# Mutations in a nanobody against a DUF1492 domain-containing protein

The binder covers a mostly helical surface of a DUF1492 domain-containing protein from Peptacetobacter. This surface combines helices from the beginning, middle and end of the chain with a loop near the C-terminus. Because a model predicts every structure and outcome described here, none reflects a binding measurement.

Target sequence: MATLITRLKDKDCIKVTEEILKEYKYIKLGLKTLREQLELIDEDIISLPAVGCSERVQMSPSGSPTEDSALEIIEQKKMIEKKIEENEALIKAVDRGLNNLDLIHRQVIEYTMIDKQSWVYICDKLKYSETQLREKKKEAIKSLSYALFGYDISDEDDLLKRI

Starting nanobody: QVQLQESGGGLVQPGGSLRLSCAASGSISDYNAIGWYRQAPGKQREQVATIYFGIIRYYADSVKGRFTISRDNAKNTVYLQMNSLKPEDTAVYYCNAAIFGPGGRPKESWGQGTQVTVSS

Predicted starting complex, target first:
Amino acid sequence: MATLITRLKDKDCIKVTEEILKEYKYIKLGLKTLREQLELIDEDIISLPAVGCSERVQMSPSGSPTEDSALEIIEQKKMIEKKIEENEALIKAVDRGLNNLDLIHRQVIEYTMIDKQSWVYICDKLKYSETQLREKKKEAIKSLSYALFGYDISDEDDLLKRI
Amino acid sequence: QVQLQESGGGLVQPGGSLRLSCAASGSISDYNAIGWYRQAPGKQREQVATIYFGIIRYYADSVKGRFTISRDNAKNTVYLQMNSLKPEDTAVYYCNAAIFGPGGRPKESWGQGTQVTVSS
Repeated sequence: MATLITRLKDKDCIKVTEEILKEYKYIKLGLKTLREQLELIDEDIISLPAVGCSERVQMSPSGSPTEDSALEIIEQKKMIEKKIEENEALIKAVDRGLNNLDLIHRQVIEYTMIDKQSWVYICDKLKYSETQLREKKKEAIKSLSYALFGYDISDEDDLLKRI
Repeated sequence: QVQLQESGGGLVQPGGSLRLSCAASGSISDYNAIGWYRQAPGKQREQVATIYFGIIRYYADSVKGRFTISRDNAKNTVYLQMNSLKPEDTAVYYCNAAIFGPGGRPKESWGQGTQVTVSS
């Protein structure tokens, strides 16, 4: 039986890594928005009568329309918290990968994938040929793919032998 | 390890639509890759669509613009909306959930598959 790992060879992991890098800026911006939404929801929960409160005098009996509204808001909060967790985990994995690159490899990724600058600009800025920088980009993406997918080269060789 | 069960397959005319469902017996948010594969008779199993890290939706070139993957964490279910179906989409469709990344062993679960047949 073919496994997901068999189908996610270097080429497929690289392709997904490129998609993640293209979305990186947007994911970070979206995370900020999600945190702001969560903050507003927490304010709404605090203003609700009797939901999970300590000894406030105005606790409502269960089964009221106020209780149904509180349950909906709490469910919404849980959904946003899950999205924040997922975004944070992905951003942290990308950041660890970027921080493990040497300066030139990191700069190539930041310019080409995150800031989306032209090759003419990048070559002039970094004082390398386009051929040199394309190779460094390829190497950097492979390293970042490891940070996201966790393949050891020896583990990948092992999995290929199982096929 | 999560158990996966597909539903929603069937016979449909070209140009038609189907929505596949994959119900999981456990939290699918613990898996950083969940999606759909398909296998036509005499062909290798191929990736159709995957949600990576809960955020990045990947589609095979052959289905881009026609298929949409989504998930509902509350129902612990992943969906594949298949529109503008073609005879080439005829296959058994499998749900897959996988864990990848540093510090973990690769882990993968497959559903039993659901048949999709596109025929006049």

The 120-residue nanobody is numbered sequentially along its chain, and initially has no reliable pose on the target. Each variant is compared with the parent sequence, the best design at that point.

## Y58E/F100Y

Y58E/F100Y, in CDR2 and CDR3 respectively, has a roughly neutral influence on predicted binding. The mutations add a negative charge and a hydroxyl group, but the pose remains too uncertain to assign contacts. Neither is kept.

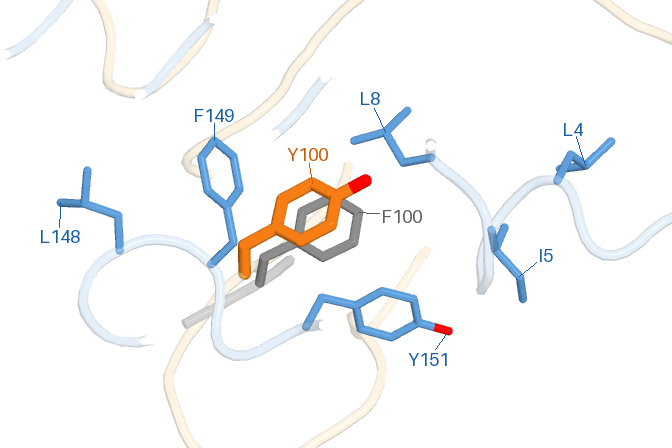
F100Y is shown with target Leu148, Phe149 and Tyr151, with the old side chain gray, the new one orange and target residues blue. Here and below, any dashes link polar atoms that lie close in one sampled model; only those that persist from model to model count as bonds in the text.

## Y52R

Carrying Y52R, the binder is predicted to attach less firmly. A CDR2 aromatic ring gives way to a flexible cation, but without a reliable pose the cause of the decline is unclear. Tyr52 stays.

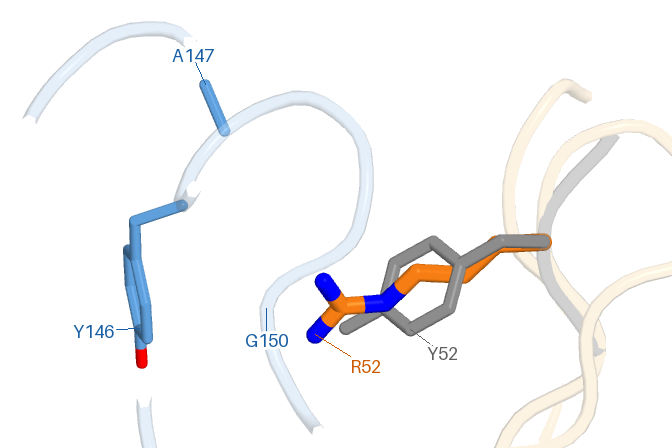
Y52R is shown with target Tyr146, Ala147 and Gly150, with the old binder overlaid on the new pose.

## F100Y/R105P

The predicted result of F100Y/R105P is a large improvement. A defined pose emerges, in which binder Tyr100 hydrogen-bonds to target Lys11 and rests against Lys11 and Phe149, while binder Pro105 lies against target Tyr151. Proline may stiffen CDR3 in a useful shape, although neither mutation is tested alone. This variant becomes the parent sequence.

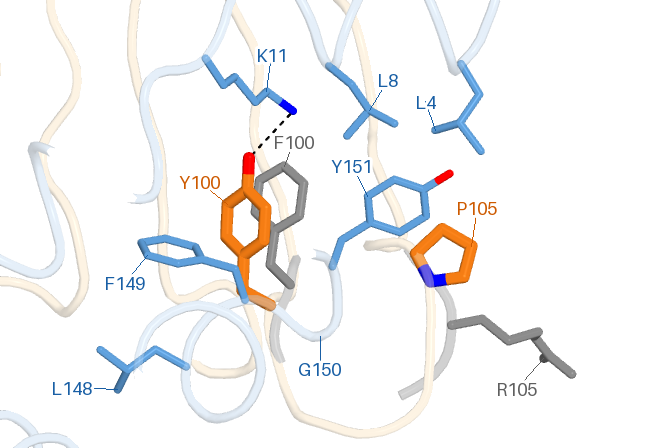
F100Y/R105P is shown with target Lys11, Phe149 and Tyr151.

## Y58M

Y58M is expected to strengthen the complex. In CDR2, Tyr58 contacts target Val16, whereas Met58 also reaches Lys15 and Glu19. The flexible side chain plausibly follows this helix better than a rigid ring. The pose shifts, costing a salt bridge from binder Asp61 to target Lys15 and a backbone hydrogen bond from binder Gly101 to target Gly150. Met58 is carried forward.

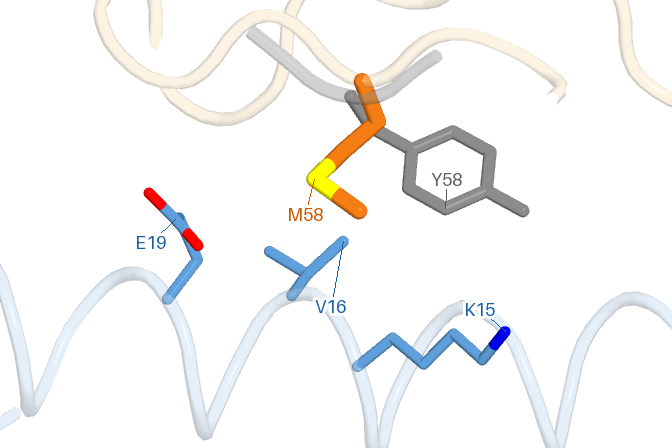
Y58M is shown with target Lys15, Val16 and Glu19.

## Y100K

Predicted affinity after Y100K falls below that of the parent sequence. Both side chains lie against target Phe149, and the pose shifts. The contacts do not explain the loss, though an aromatic ring may partner phenylalanine better than lysine does. Tyr100 is retained.

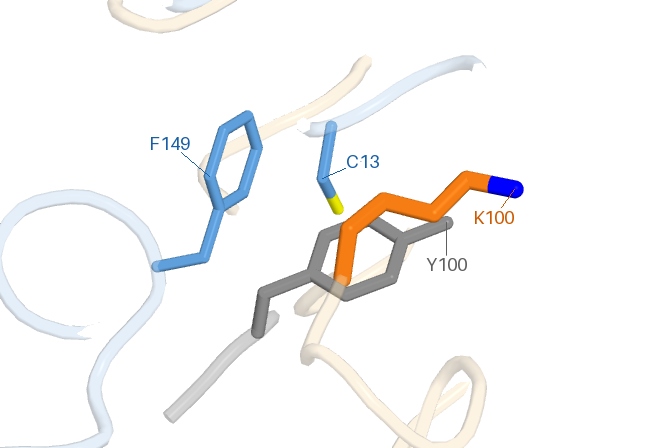
Y100K is shown with target Cys13 and Phe149, with the old binder overlaid on the new pose.

## G101R

G101R, in CDR3, has little influence on predicted binding. Gly101 forms a backbone hydrogen bond with target Phe149, while Arg101 only grazes Phe149 and Gly150. A new backbone bond between binder Gly103 and target Gly150 may compensate. The parent sequence is unchanged.

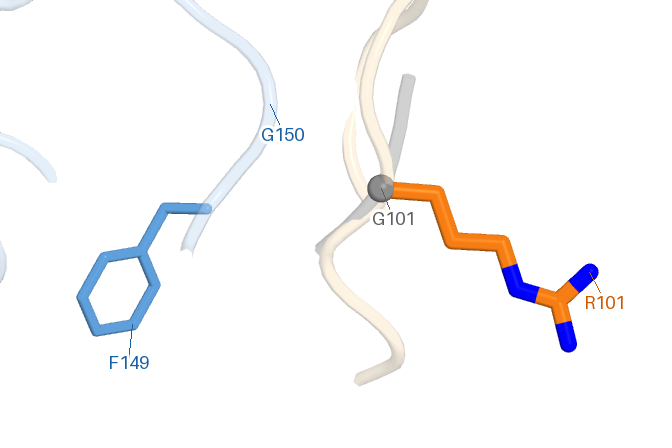
G101R is shown with target Phe149 and Gly150.

## S29A/G101V

With S29A/G101V, the binder is expected to hold the target less firmly. In CDR1, serine and alanine alike make only marginal contact with target Lys82. Val101 loses the backbone bond to target Phe149, and the pose shifts. Branched valine may constrain CDR3 awkwardly, but the two effects cannot be separated. Both mutations are dropped.

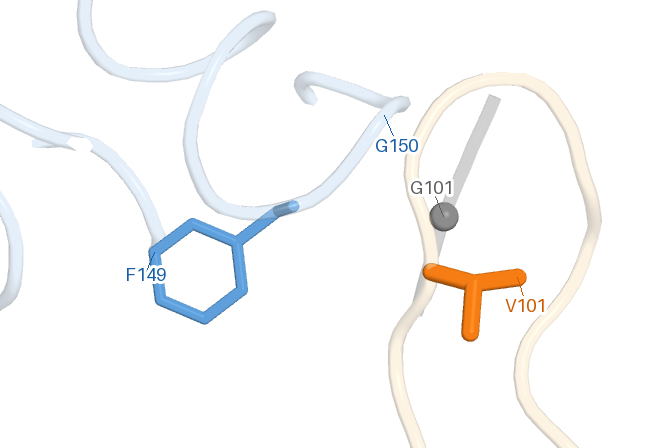
G101V is shown with target Phe149 and Gly150.

## F53Y/P106H

F53Y/P106H is a predicted setback. Phe53, in CDR2, sits in a hydrophobic pocket of target Ile20, Leu90, Leu148 and Phe149. In the shifted pose, Tyr53 instead meets Ala89, Leu90 and Ala93, and CDR3 His106 loses the proline's light contact with target Tyr151.

Binder Gly101 gains a backbone bond to target Gly150, and binder Trp110 gains contacts with target Leu4 and Thr6. These may not offset leaving the pocket, although either mutation could be responsible. Neither is kept.

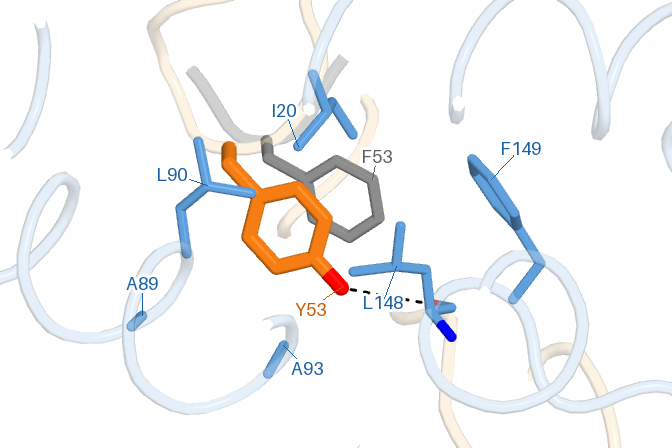
F53Y is shown with target Ile20, Ala89, Leu90, Ala93, Leu148 and Phe149.

## E108K

E108K is expected to weaken the complex. Glu108, in CDR3, forms a salt bridge with target Lys9, whereas Lys108 finds no lasting partner and the pose shifts. Replacing attraction with like charges is the probable cause, and Glu108 stays.

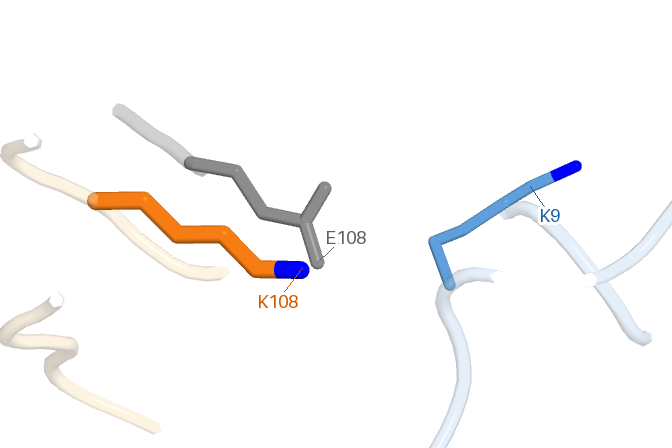
E108K is shown with target Lys9.

## F53G

Predicted affinity after F53G stands far below that of the parent sequence. Glycine removes the ring that contacts target Ile20, Leu90, Leu148 and Phe149, and the binder no longer adopts a reliable pose. This suggests that Phe53 anchors the interface, and it is retained.

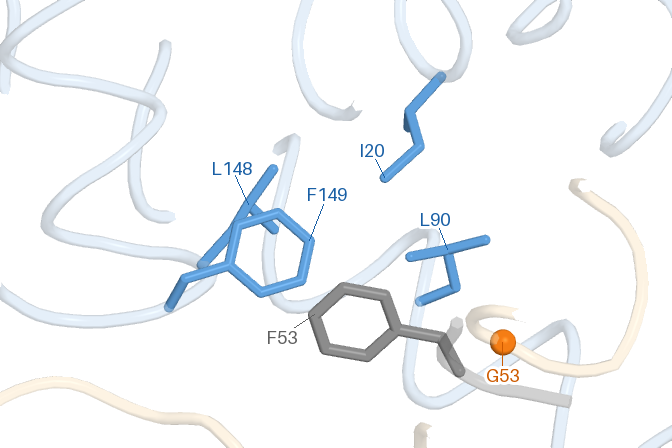
F53G is shown with target Ile20, Leu90, Leu148 and Phe149.

## F53S

F53S strongly disfavors binding in the model, and the pose again becomes uncertain. Serine is less flexible than glycine, but it is small and polar, so the shared problem is probably an unfilled hydrophobic pocket. The variant is discarded.

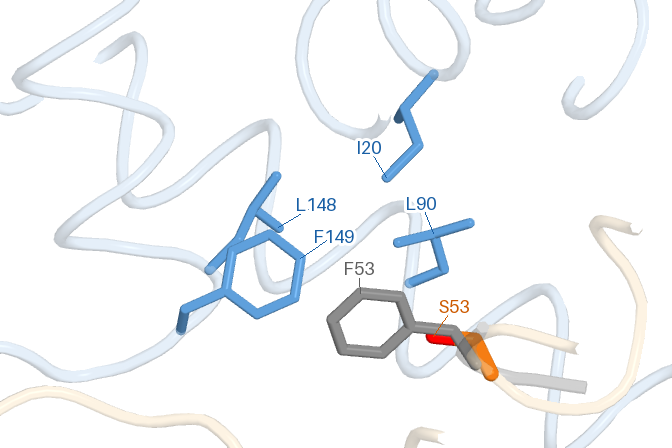
F53S is overlaid on the earlier pose, with target Ile20, Leu90, Leu148 and Phe149.

## I55V/P102R

Carrying I55V/P102R, the binder is predicted to attach more firmly. In CDR2, the smaller Val55 keeps the isoleucine's contacts with target Ile27, Asn87 and Leu90 and adds Glu86. In CDR3, Pro102 brushes target Gly150, while Arg102 has no consistent contact. A closer fit at position 55 or a freer CDR3 backbone could account for the gain. Both mutations enter the parent sequence.

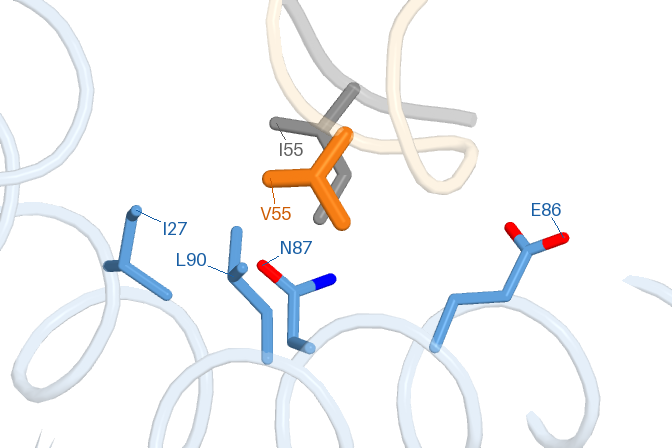
I55V is shown with target Ile27, Glu86, Asn87 and Leu90.

## N96D

N96D amounts to a neutral change in the prediction. At the base of CDR3, Asp96 turns a marginal contact with target Lys9 into a salt bridge. However, binder Tyr37 trades its hydrogen bond to that lysine for simple packing, so one polar interaction may merely replace another. Asn96 stays.

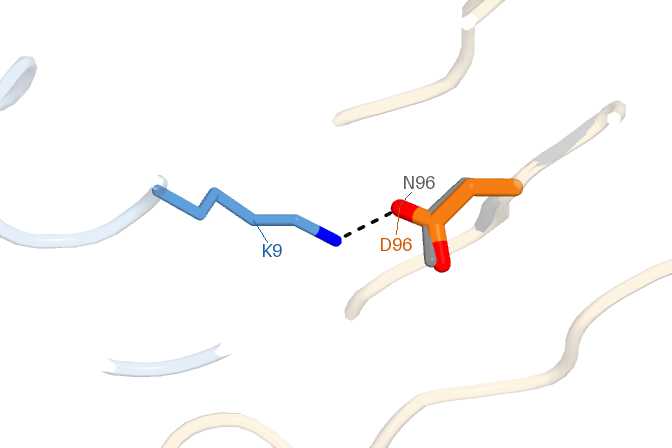
N96D is shown with target Lys9.

## G101R/G104R

G101R/G104R is expected to leave the complex about as stable as before. Arg104 replaces the glycine's faint contact with target Tyr151 by a salt bridge to Asp155, while Arg101 gives up the backbone bond to target Phe149.

As the pose shifts, binder Arg102 gains a salt bridge with target Asp10, packing against Cys13 and a hydrogen bond to Ser145. Binder Tyr37 loses its bond to target Lys9, and binder Tyr52 and Met58 lose their packing against target Phe149 and Lys15, respectively. Gains and losses appear to balance, and the pair is not adopted.

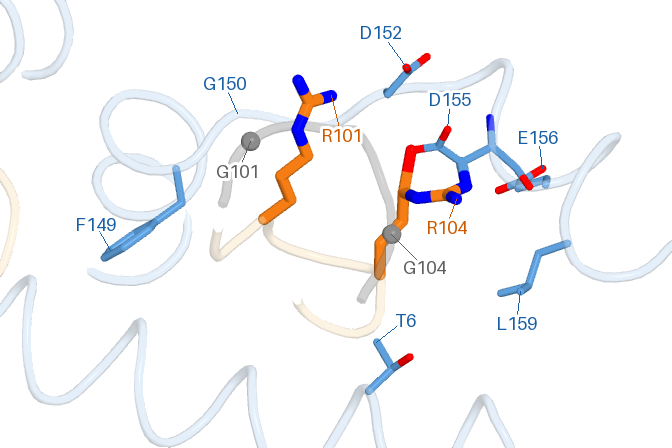
G101R/G104R is shown with target Phe149, Gly150, Asp152 and Asp155, with the old binder overlaid on the new pose.

## G101R with Val55 and Arg102 present

Predicted affinity after G101R alone stands above that of the parent sequence. Arg101 exchanges the backbone bond to target Phe149 for light contacts with Asp10, Cys13, Phe149, Gly150 and Asp152. The pose shifts, and binder Tyr37, Tyr52 and Met58 lose the same contacts as in the preceding variant.

The benefit seems indirect: binder Arg102 now lies against target Asp10 and Cys13 and forms a salt bridge with Asp10. This could explain why G101R is neutral in the earlier background with Pro102. The comparison also suggests that G104R cancels the gain despite its salt bridge. Arg101 is carried forward.

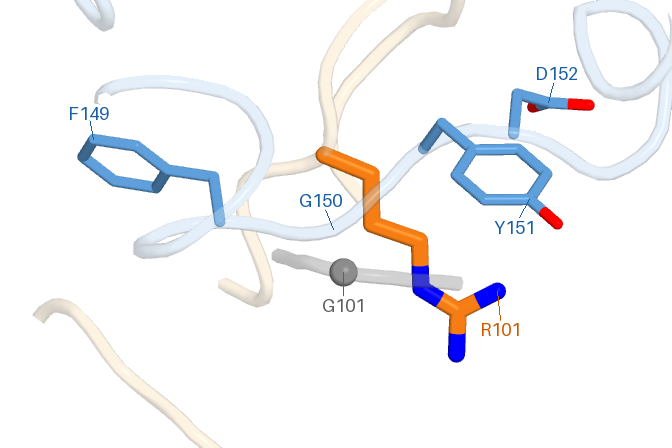
G101R is shown with target Phe149, Gly150, Tyr151 and Asp152, with the old binder overlaid on the new pose.

## F53Y

F53Y on its own strongly disfavors predicted binding. Tyr53 still contacts target Leu90 and Leu148 and hydrogen-bonds to the Leu148 backbone, but it loses Ile20 and Phe149. The added hydroxyl probably keeps the ring from seating fully in the pocket. Phe53 remains.

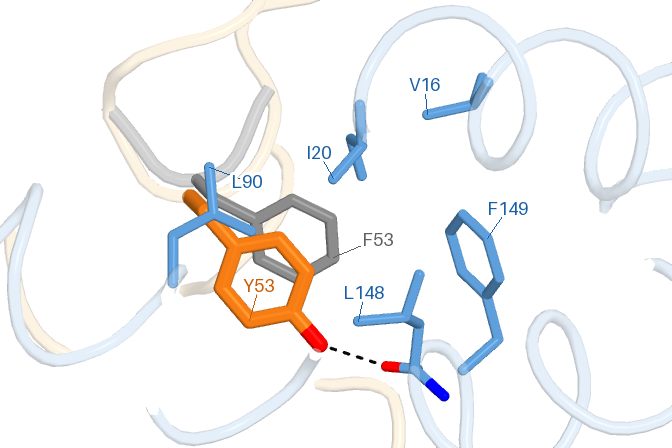
F53Y is shown with target Val16, Ile20, Leu90, Leu148 and Phe149.

## R102F

With R102F, the binder is expected to attach about as firmly as the parent sequence. Both residues lie against target Asp10, Cys13, Ser145 and Tyr146 and form backbone hydrogen bonds with Gly150 and Asp152. Phe102 gives up the Asp10 salt bridge and the Ser145 hydrogen bond but adds target Ile14 and Tyr151, and binder Met58 regains target Lys15. Extra packing apparently offsets the lost polar contacts. Arg102 is retained.

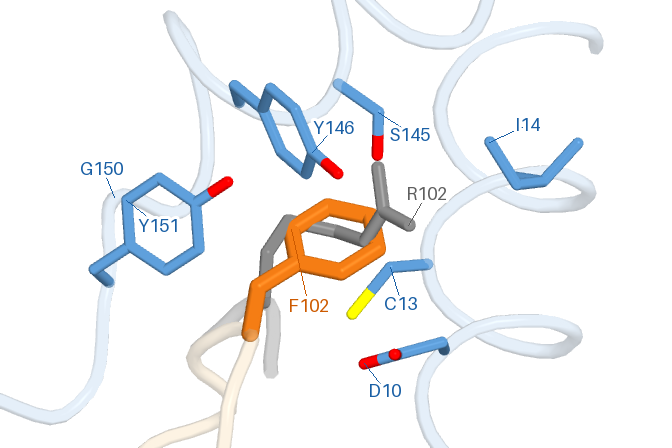
R102F is shown with target Asp10, Cys13, Ile14, Ser145, Tyr146, Gly150 and Tyr151.

## Final design and target preferences

The best design carries I55V/Y58M/F100Y/G101R/P102R/R105P. It is predicted to bind far better than the starting nanobody, with a confidently modelled interface.

Final nanobody: QVQLQESGGGLVQPGGSLRLSCAASGSISDYNAIGWYRQAPGKQREQVATIYFGVIRMYADSVKGRFTISRDNAKNTVYLQMNSLKPEDTAVYYCNAAIYRRGGPPKESWGQGTQVTVSS

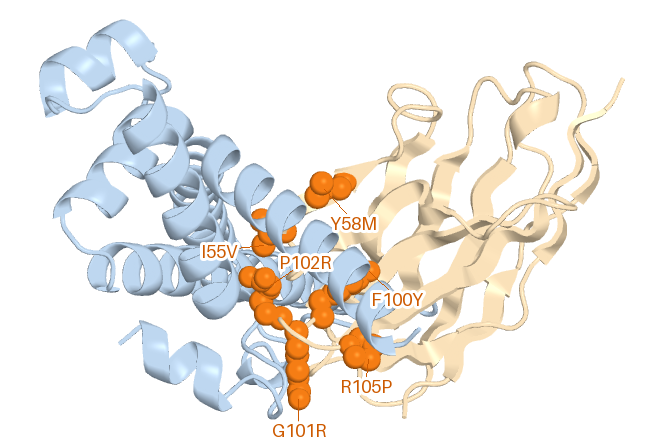
The final complex is shown with the target pale blue, the binder pale orange and the mutated side chains as orange spheres.

In CDR2, the predictions most clearly favor phenylalanine at position 53, filling the pocket of target Ile20, Leu90, Leu148 and Phe149. Around it, they favor nonpolar packing: binder Val55 against target Ile27 and Leu90, Ile56 against Ile20, and Tyr52 and Met58 against Val16. Framework Arg71 adds a salt bridge to target Glu86, although neither it nor Ile56 is varied.

In CDR3, they favor tyrosine at position 100, against target Cys13 and Phe149, in a loop that also carries Pro105. Position 102 accepts a large side chain, either arginine or phenylalanine, with its backbone bonded to target Gly150 and Asp152. Arg101 appears to help seat that residue, while binder Gly103 and Pro106 contact target Asp10 and Lys9, respectively.

The predictions argue against glycine, serine or tyrosine at binder position 53, arginine at 52, and lysine at 100 or 108. They also give no reason to add a salt bridge for its own sake, since those from binder Asp96 and Arg104 bring no net gain.